Interviewer: The target is a MIP18 family-like domain-containing protein from the TACK group.

Its sequence: MLFKRGGNFRRVSLRERVVEALKKVYDPEIPINIYDLGLVYGIEVHDSRVKVKMTLTAPGCPMAAYLPALVEEVIRQEVPEAEDVEVEVVWDPPWSPRRVTEEGRKRLKEIFGRDIVDEWIKRVEGGA

The starting antibody Fv: VH: QVQLVQSGAEVKKPGSSVKVSCKASGYTSPLLFISWVRQAPGQGLEYLGYIDSYNGTTNYNEKFKGRVTITADKSTSTAYMELSSLRSEDTAVYYCARFNVEDHIYYGIDVWGQGTMVTVSS VL: DVVMTQSPLSLPVTLGQPASISCRSSQSLLSFMGESYLNWFQQRPGQSPRRLIYKASNRDSGVPDRFSGSGSGTDFTLKISRVEAEDVGVYYCMQDLHWPLTFGQGTKLEIK

Predicted complex (target, then binder):
């Protein structure tokens, strides 16, 4: 299916390429990729410049520098047309398990045999 | 194996600054995170902050924010901790320590330098 | 900051007898994955700290099996099954889930 512009096909955007790269980066504790975990708060693409805004699941600070450096490296390797890559870590708002994607939630159910994301939501919101 | 070697003991007057170095050797990972911890004589351990030596990102314990500066020189595999506006209660042994992340798995703080005694007296 | 409270602060022990040190945190150290981010360090006189236990119960490489860690969430214990002369020193718990990282006050182990 190499034809058809404007109906059935379109070029994969730089933003979409960045999303696919982020899905190759895994959280160092939770066994799914950071995009499906909901750690990516935003992706800004201007020409060939990419900025990723992200967070972490815990405020523990030794992890704060490791994962963003890995994200930058993976984007540079997988998306060579991105001439500038910037990764910014933010803590506000704090990560919520409600940010886990439908695919992430499904994958975690497969791994753990139960709806672990629902359990996290109840712990964060129900125990207030 | 990773080794951390610190600069020698220092005697300082109140109001001055001190800069302690920590040179790392042993190449097990491209990622090197250096933490700083101090111990006043006969007292416990107190965390100051860290640096990611790869990209220069720092984080400081708020108790010391504004007085502590942590830096790194990638070309020499050396981290530095500078404490300004010294007071007598800053008299302590200052340690650097490695934050271990191998194969993208967190193992915590495991390797410590030998410590650097900093004495602040008038 | 998360307060780490150790008990006892001084622990005289007869050589060859067991020893037990308690550490309590002011907040849960339990990650979303169910790991407790609690570490135990030993500091022999005149030396740097040495890690014994990470993530509550995992012995670090080269640590004798007479040392064991247990507990979860907020309450943790370090046990030495048979105290040896080389075990003299100060023992610290440390949490590394919450910022900033914080230590307990230390427990001085002595042979009586």
């Amino acid at each position: 299916m190499l034809f058809k512009r404007g109906g059935n096909f379109r070029r994969v955007s730089l933003r979409e390429r960045v999303v696919e790269a982020l899905k190759k980066v895994y959280d160092p504790e939770i066994p799914i990729n950071i995009y499906d975990l909901g750690l990516v708060y935003g992706i800004e693409v201007h020409d060939s410049r990419v900025k990723v805004k992200m967070t972490l699941t815990a405020p523990g600070c030794p992890m704060a520098a490791y994962l963003p450096a890995l994200v930058e490296e993976v984007i540079r390797q997988e998306v060579p047309e991105a001439e500038d890559v910037e990764v910014e870590v933010v803590w506000d708002p704090p990560w919520s398990p409600r940010r886990v994607t439908e695919e992430g939630r499904k994958r975690l159910k497969e791994i753990f045999g139960r709806d672990i994301v629902d359990e996290w939501i109840k712990r964060v919101e129900g125990g207030a | 194996q990773v080794q951390l070697v610190q600069s020698g003991a220092e005697v300082k007057k109140p109001g001055s600054s001190v800069k302690v170095s920590c040179k790392a050797s042993g190449y097990t990972s491209p990622l090197l995170f250096i933490s700083w911890v101090r111990q006043a004589p006969g007292q416990g351990l107190e965390y100051l902050g860290y640096i990611d030596s790869y990209n220069g990102t720092t984080n400081y314990n708020e108790k010391f924010k504004g007085r502590v500066t942590i830096t790194a020189d990638k070309s020499t595999s050396t981290a530095y901790m500078e404490l300004s506006s010294l007071r007598s209660e800053d008299t302590a042994v200052y340690y650097c320590a490695r934050f271990n992340v191998e194969d993208h798995i967190y193992y915590g703080i495991d390797v410590w330098g030998q410590g650097t005694m900093v004495t602040v007296s008038s | 900051d998360v307060v780490m409270t150790q008990s006892p602060l001084s622990l005289p022990v007869t050589l060859g007898q067991p020893a037990s040190i308690s550490c309590r945190s002011s907040q849960s150290l339990l990650s979303f994955m169910g790991e407790s981010y609690l570490n135990w360090f030993q500091q022999r006189p005149g030396q740097s700290p040495r890690r014994l236990i990470y993530k509550a119960s995992n012995r670090d490489s080269g640590v004798p099996d007479r040392f064991s860690g247990s507990g979860s969430g907020t309450d943790f214990t370090l046990k030495i099954s048979r105290v040896e002369a080389e075990d003299v020193g100060v023992y610290y718990c440390m949490q590394d889930l919450h910022w900033p990282l914080t230590f307990g006050q230390g427990t001085k182990l002595e042979i009586k």

Designer: Every structure and effect here comes from a computed prediction, not a measurement.

Interviewer: Numbering each chain sequentially, with H: and L: marking the antibody's heavy and light chains, should I prioritize arginine in place of L:Tyr37?

Designer: No, predicted binding falls, so the starting design remains the running best. This CDR-L1 tyrosine lies against the target's Glu29 and hydrogen-bonds to it. Arginine could in principle pair with that acid, but the mutant cannot be placed reliably on the target, so its contacts are unknown.

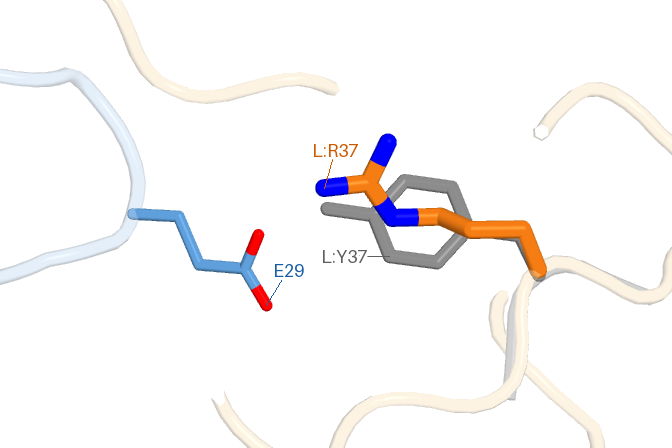
Arginine (orange) in place of L:Tyr37 (gray), overlaid on the starting design's pose, with target Glu29 in blue. In every panel, a dashed line is a polar contact in that particular model; the text counts only contacts that most of the models share.

Interviewer: How does the mutant with leucine in place of L:Phe32 fare against the running best?

Designer: It is predicted to fare better and becomes the running best. In CDR-L1, phenylalanine rests against the target's Trp95, Trp120 and Val124, with a backbone hydrogen bond to Trp120. Leucine keeps only the packing against the tryptophans. Elsewhere, L:Trp99 meets target Gly60, while L:Leu97 loses its backbone bond to that glycine and H:Tyr50 stops packing against target Cys61. A smaller hydrophobic side chain may sit more comfortably here, though the contacts alone don't explain the gain.

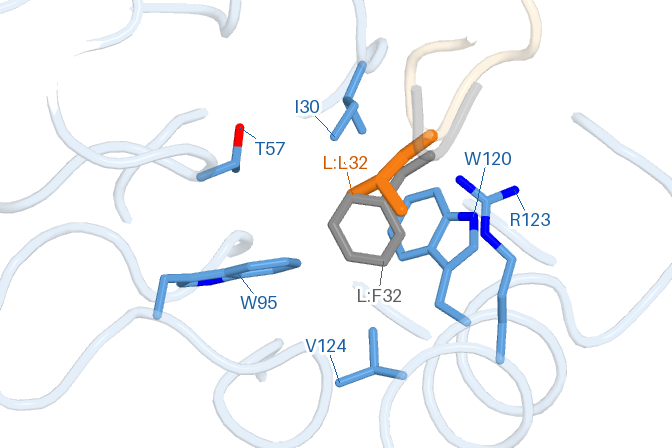
Leucine in place of L:Phe32, with target residues including Trp95, Trp120 and Val124.

Interviewer: With that leucine carried forward, which way does tyrosine in place of L:Leu30 shift affinity?

Designer: Downward; affinity is expected to drop. This CDR-L1 leucine only grazes the target's Arg123. The mutant's modelled placement is too uncertain to say what the larger ring does, so the loss goes unexplained.

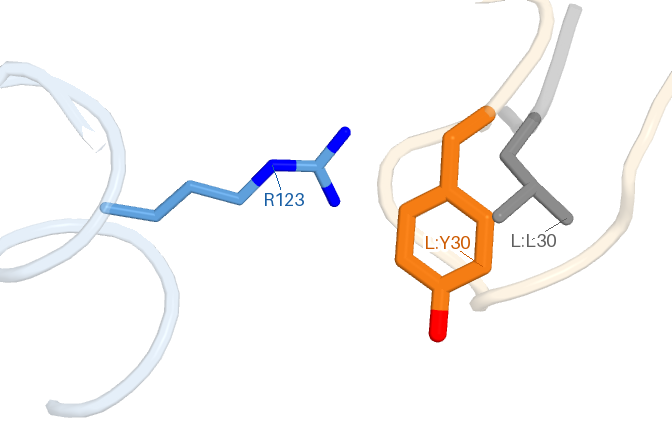
Tyrosine in place of L:Leu30, beside target Arg123.

Interviewer: Does phenylalanine in place of H:Val101 favour or disfavour binding?

Designer: It strongly favours predicted binding, and this mutant becomes the running best. Valine, in CDR-H3, packs only against the target's Tyr66. Phenylalanine keeps that contact and extends to target Pro28 and Met63, while H:Tyr106 gains a backbone-to-backbone hydrogen bond with Pro28. Proline, methionine and tyrosine all offer good surfaces for an aromatic ring, so it probably fills a hydrophobic space that valine leaves open.

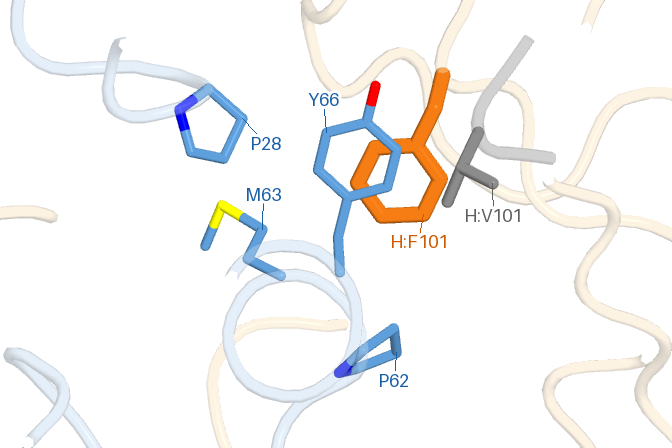
Phenylalanine in place of H:Val101, among target Pro28, Pro62, Met63 and Tyr66.

Interviewer: On top of both retained replacements, should I prioritize alanine in place of L:Asp96?

Designer: No, computed binding falls sharply. Aspartate and alanine alike make only glancing contact with the target's Pro62 from this CDR-L3 position. However, L:Tyr37 loses its hydrogen bond to target Glu29 and its packing against Met63. I infer that the aspartate helps hold neighbouring antibody residues in position.

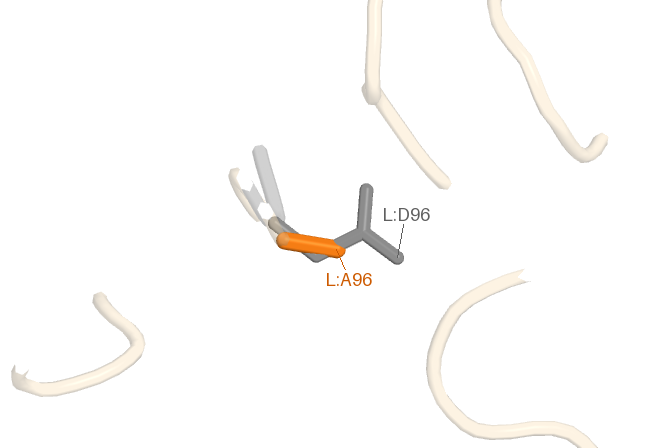
Alanine in place of L:Asp96, with no target residue near enough to be drawn.

Interviewer: How does arginine in place of L:Tyr37 fare now that the running best has L:Leu32 and H:Phe101?

Designer: It is predicted to fare far worse. Here tyrosine hydrogen-bonds to the target's Glu29 and lies against both Glu29 and Met63. Arginine forms a salt bridge with Glu29 but gives up that packing. L:Ser31 also loses its bond to Glu29, and L:Met33 comes away from target Ile116 and Trp120. New contacts, H:Tyr50 with target Pro62 and L:Leu32 with target Thr57, don't make up for it. Matching the charge seems a poor substitute for a ring that both packs and donates a hydrogen bond.

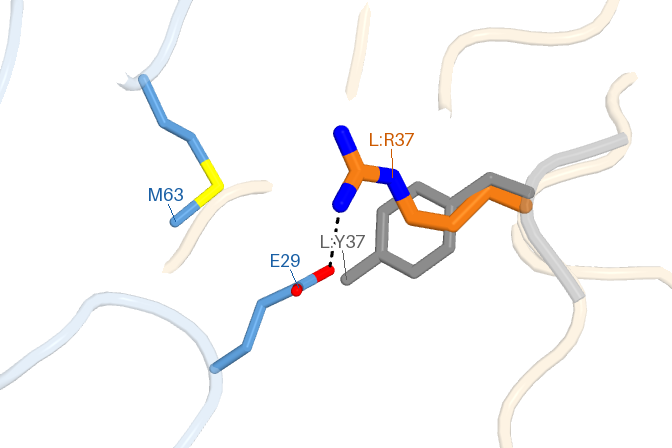
Arginine in place of L:Tyr37, with target Glu29 and Met63.

Interviewer: Predict the direction in which valine in place of H:Tyr50 shifts affinity.

Designer: Downward; modelled affinity drops. The CDR-H2 tyrosine leans on the target's Ala65, whereas valine touches Cys61 instead. H:Leu31 also loses contact with target Ala69, and L:Tyr37 with target Met63. The short, branched side chain probably lacks the reach to support the antibody against the helix carrying Ala65.

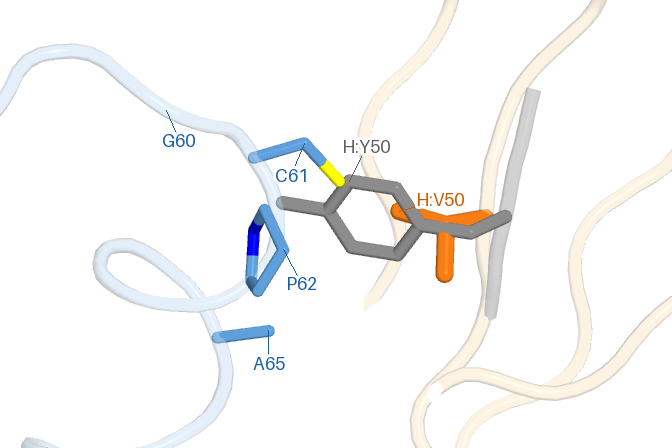
Valine in place of H:Tyr50, with target Gly60, Cys61, Pro62 and Ala65.

Interviewer: Comment on whether tyrosine in place of H:His104 favours binding.

Designer: It disfavours binding in the prediction. Both residues pack from CDR-H3 against the target's Tyr66 and Leu70, but histidine's hydrogen bond to Tyr66 gives way to one from the antibody backbone. H:Leu31 parts from target Ala69 and Leu70, and H:Tyr106 loses its backbone bond to target Pro28. The larger ring may nudge the surrounding loops out of their fit.

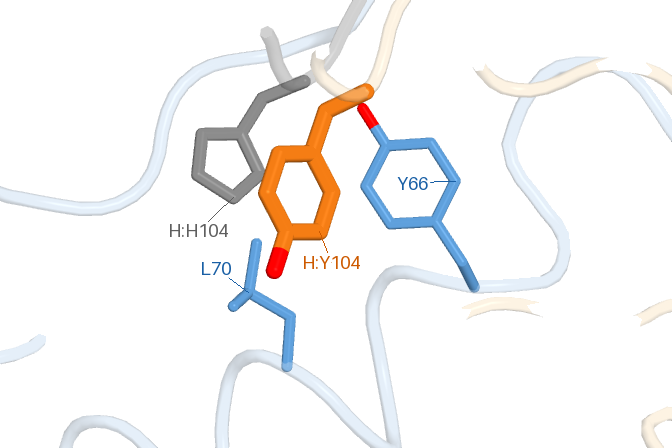
Tyrosine in place of H:His104, with target Tyr66 and Leu70.

Interviewer: When choosing binders to make, should I prioritize tryptophan in place of H:Phe101?

Designer: No, expected binding falls a long way, so phenylalanine stays. Tryptophan keeps the contacts with the target's Pro28, Met63 and Tyr66 and adds Pro62, but the backbone bond between H:Tyr106 and Pro28 disappears. That bond is absent with valine too. This suggests a space of limited size, which valine underfills and tryptophan crowds.

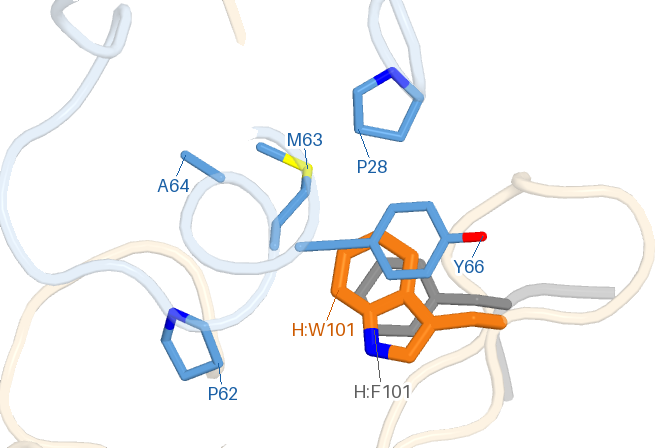
Tryptophan in place of H:Phe101, with target residues including Pro28, Pro62, Met63 and Tyr66.

Interviewer: How does histidine in place of L:Asp96 compare with the running best?

Designer: It fares far worse in the prediction. Where aspartate skims the target's Pro62, histidine skims Gly60 and Cys61, and the antibody shifts on the target. H:Phe33 picks up target Pro62 and Met63, and H:Tyr50 hydrogen-bonds to the Pro62 backbone, but H:Leu31 loses target Tyr66, Ala69 and Leu70. With both a small and a bulky replacement doing badly, a supporting role specific to aspartate looks plausible.

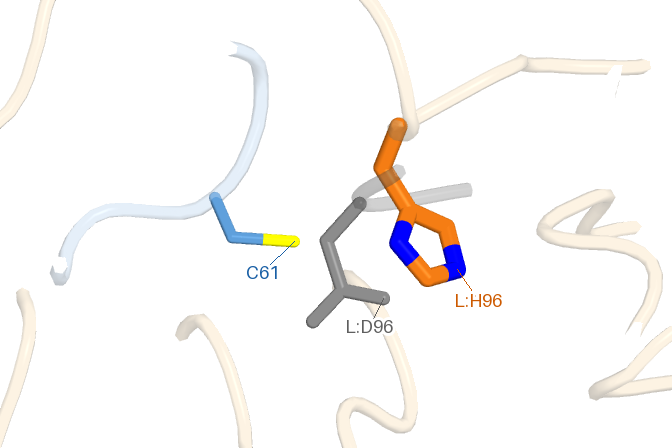
Histidine in place of L:Asp96, near target Cys61.

Interviewer: Which way does affinity move with methionine in place of H:Asn59?

Designer: Downward, by prediction. This CDR-H2 asparagine hardly reaches the target's Gly60. Methionine packs against it, and the backbone of L:Leu30 gains a hydrogen bond to target Arg123. Those added contacts don't account for the decline.

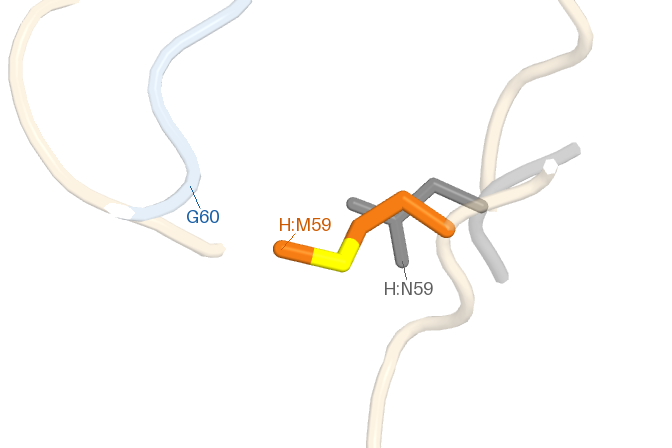
Methionine in place of H:Asn59, beside target Gly60.

Interviewer: Is tyrosine in place of H:Phe33 favourable or unfavourable for binding?

Designer: It is predicted to be strongly unfavourable. The CDR-H1 ring still lies against the target's Ala65 and Tyr66, and the added hydroxyl bonds to the Ala65 backbone. Yet H:Leu31 loses target Ala69 and Leu70, and H:His104 also loses Leu70. Making room for the hydroxyl may cost hydrophobic packing further along that helix.

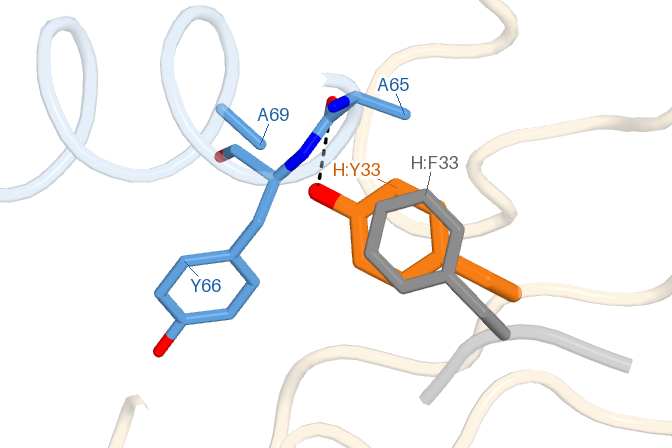
Tyrosine in place of H:Phe33, with target Ala65, Tyr66 and Ala69.

Interviewer: Does valine in place of L:Leu97 deserve priority?

Designer: Not particularly; predicted binding is about the same, and the running best keeps leucine. From CDR-L3, leucine just brushes the target's Cys61, and valine is similarly loose against Pro59, Gly60 and Cys61. L:Ser31 loses a backbone hydrogen bond to target Arg123 at no evident cost. Neither side chain seems to contribute much.

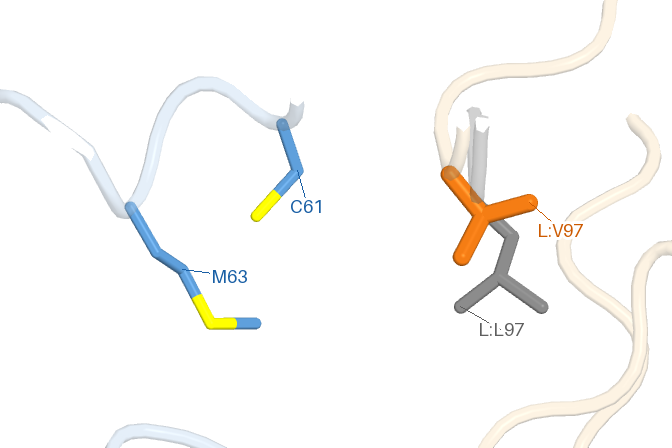
Valine in place of L:Leu97, with target Cys61 and Met63.

Interviewer: How does the mutant with isoleucine in place of H:Asp52 fare?

Designer: It is predicted to fare better and becomes the running best. The CDR-H2 aspartate scarcely meets the target's Ala65 and Ala69. Isoleucine packs against both, and H:Phe33 gains contact with target Pro62. Alanine methyl groups offer a carboxylate no partner, so a hydrophobic side chain probably suits this helix face better.

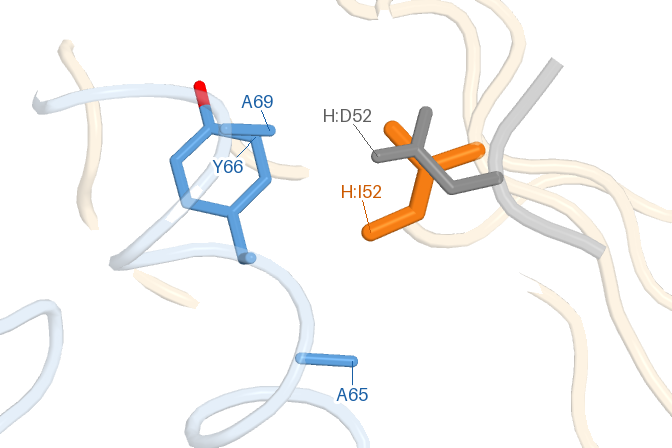
Isoleucine in place of H:Asp52, with target Ala65, Tyr66 and Ala69.

Interviewer: Which design comes out best overall?

Designer: The one with leucine in place of L:Phe32, phenylalanine in place of H:Val101 and isoleucine in place of H:Asp52. Its predicted binding is far better than the starting design's, and its interface is modelled with confidence.

Its sequence: VH: QVQLVQSGAEVKKPGSSVKVSCKASGYTSPLLFISWVRQAPGQGLEYLGYIISYNGTTNYNEKFKGRVTITADKSTSTAYMELSSLRSEDTAVYYCARFNFEDHIYYGIDVWGQGTMVTVSS VL: DVVMTQSPLSLPVTLGQPASISCRSSQSLLSLMGESYLNWFQQRPGQSPRRLIYKASNRDSGVPDRFSGSGSGTDFTLKISRVEAEDVGVYYCMQDLHWPLTFGQGTKLEIK

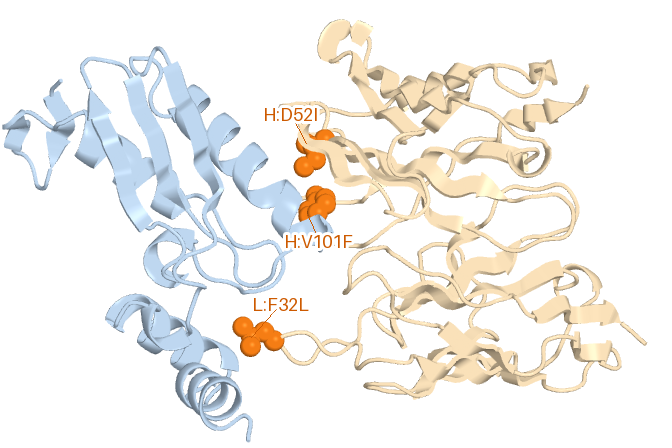
The whole final complex, with the target pale blue, the antibody pale orange and the side chains that differ from the start as orange spheres.

Interviewer: What does this target want from a binder?

Designer: The predictions favour closely fitted hydrophobic side chains along the target's helical stretch from Pro62 to Leu70. That means phenylalanine at H:101 against Pro28, Met63 and Tyr66, isoleucine at H:52 over Ala65 and Ala69, and phenylalanine without an added hydroxyl at H:33. H:Leu31 and H:Tyr50 extend this surface, and H:His104 hydrogen-bonds to target Tyr66.

At the target's Pro28 and Glu29 loop, they favour neutral hydrogen-bonding partners: the H:Tyr106 backbone, L:Ser31 and L:Tyr37. The patch around target Trp95 and Trp120 is covered by L:Leu32 and L:Met33, with leucine preferred to phenylalanine at L:32.

They argue against valine or tryptophan at H:101, valine at H:50, tyrosine at H:104, and trading the L:Tyr37 ring for a charge. They also favour keeping L:Leu30, H:Asn59 and especially L:Asp96, however little these touch the target. A new hydrogen bond or salt bridge is not expected to pay here when the surrounding packing loosens.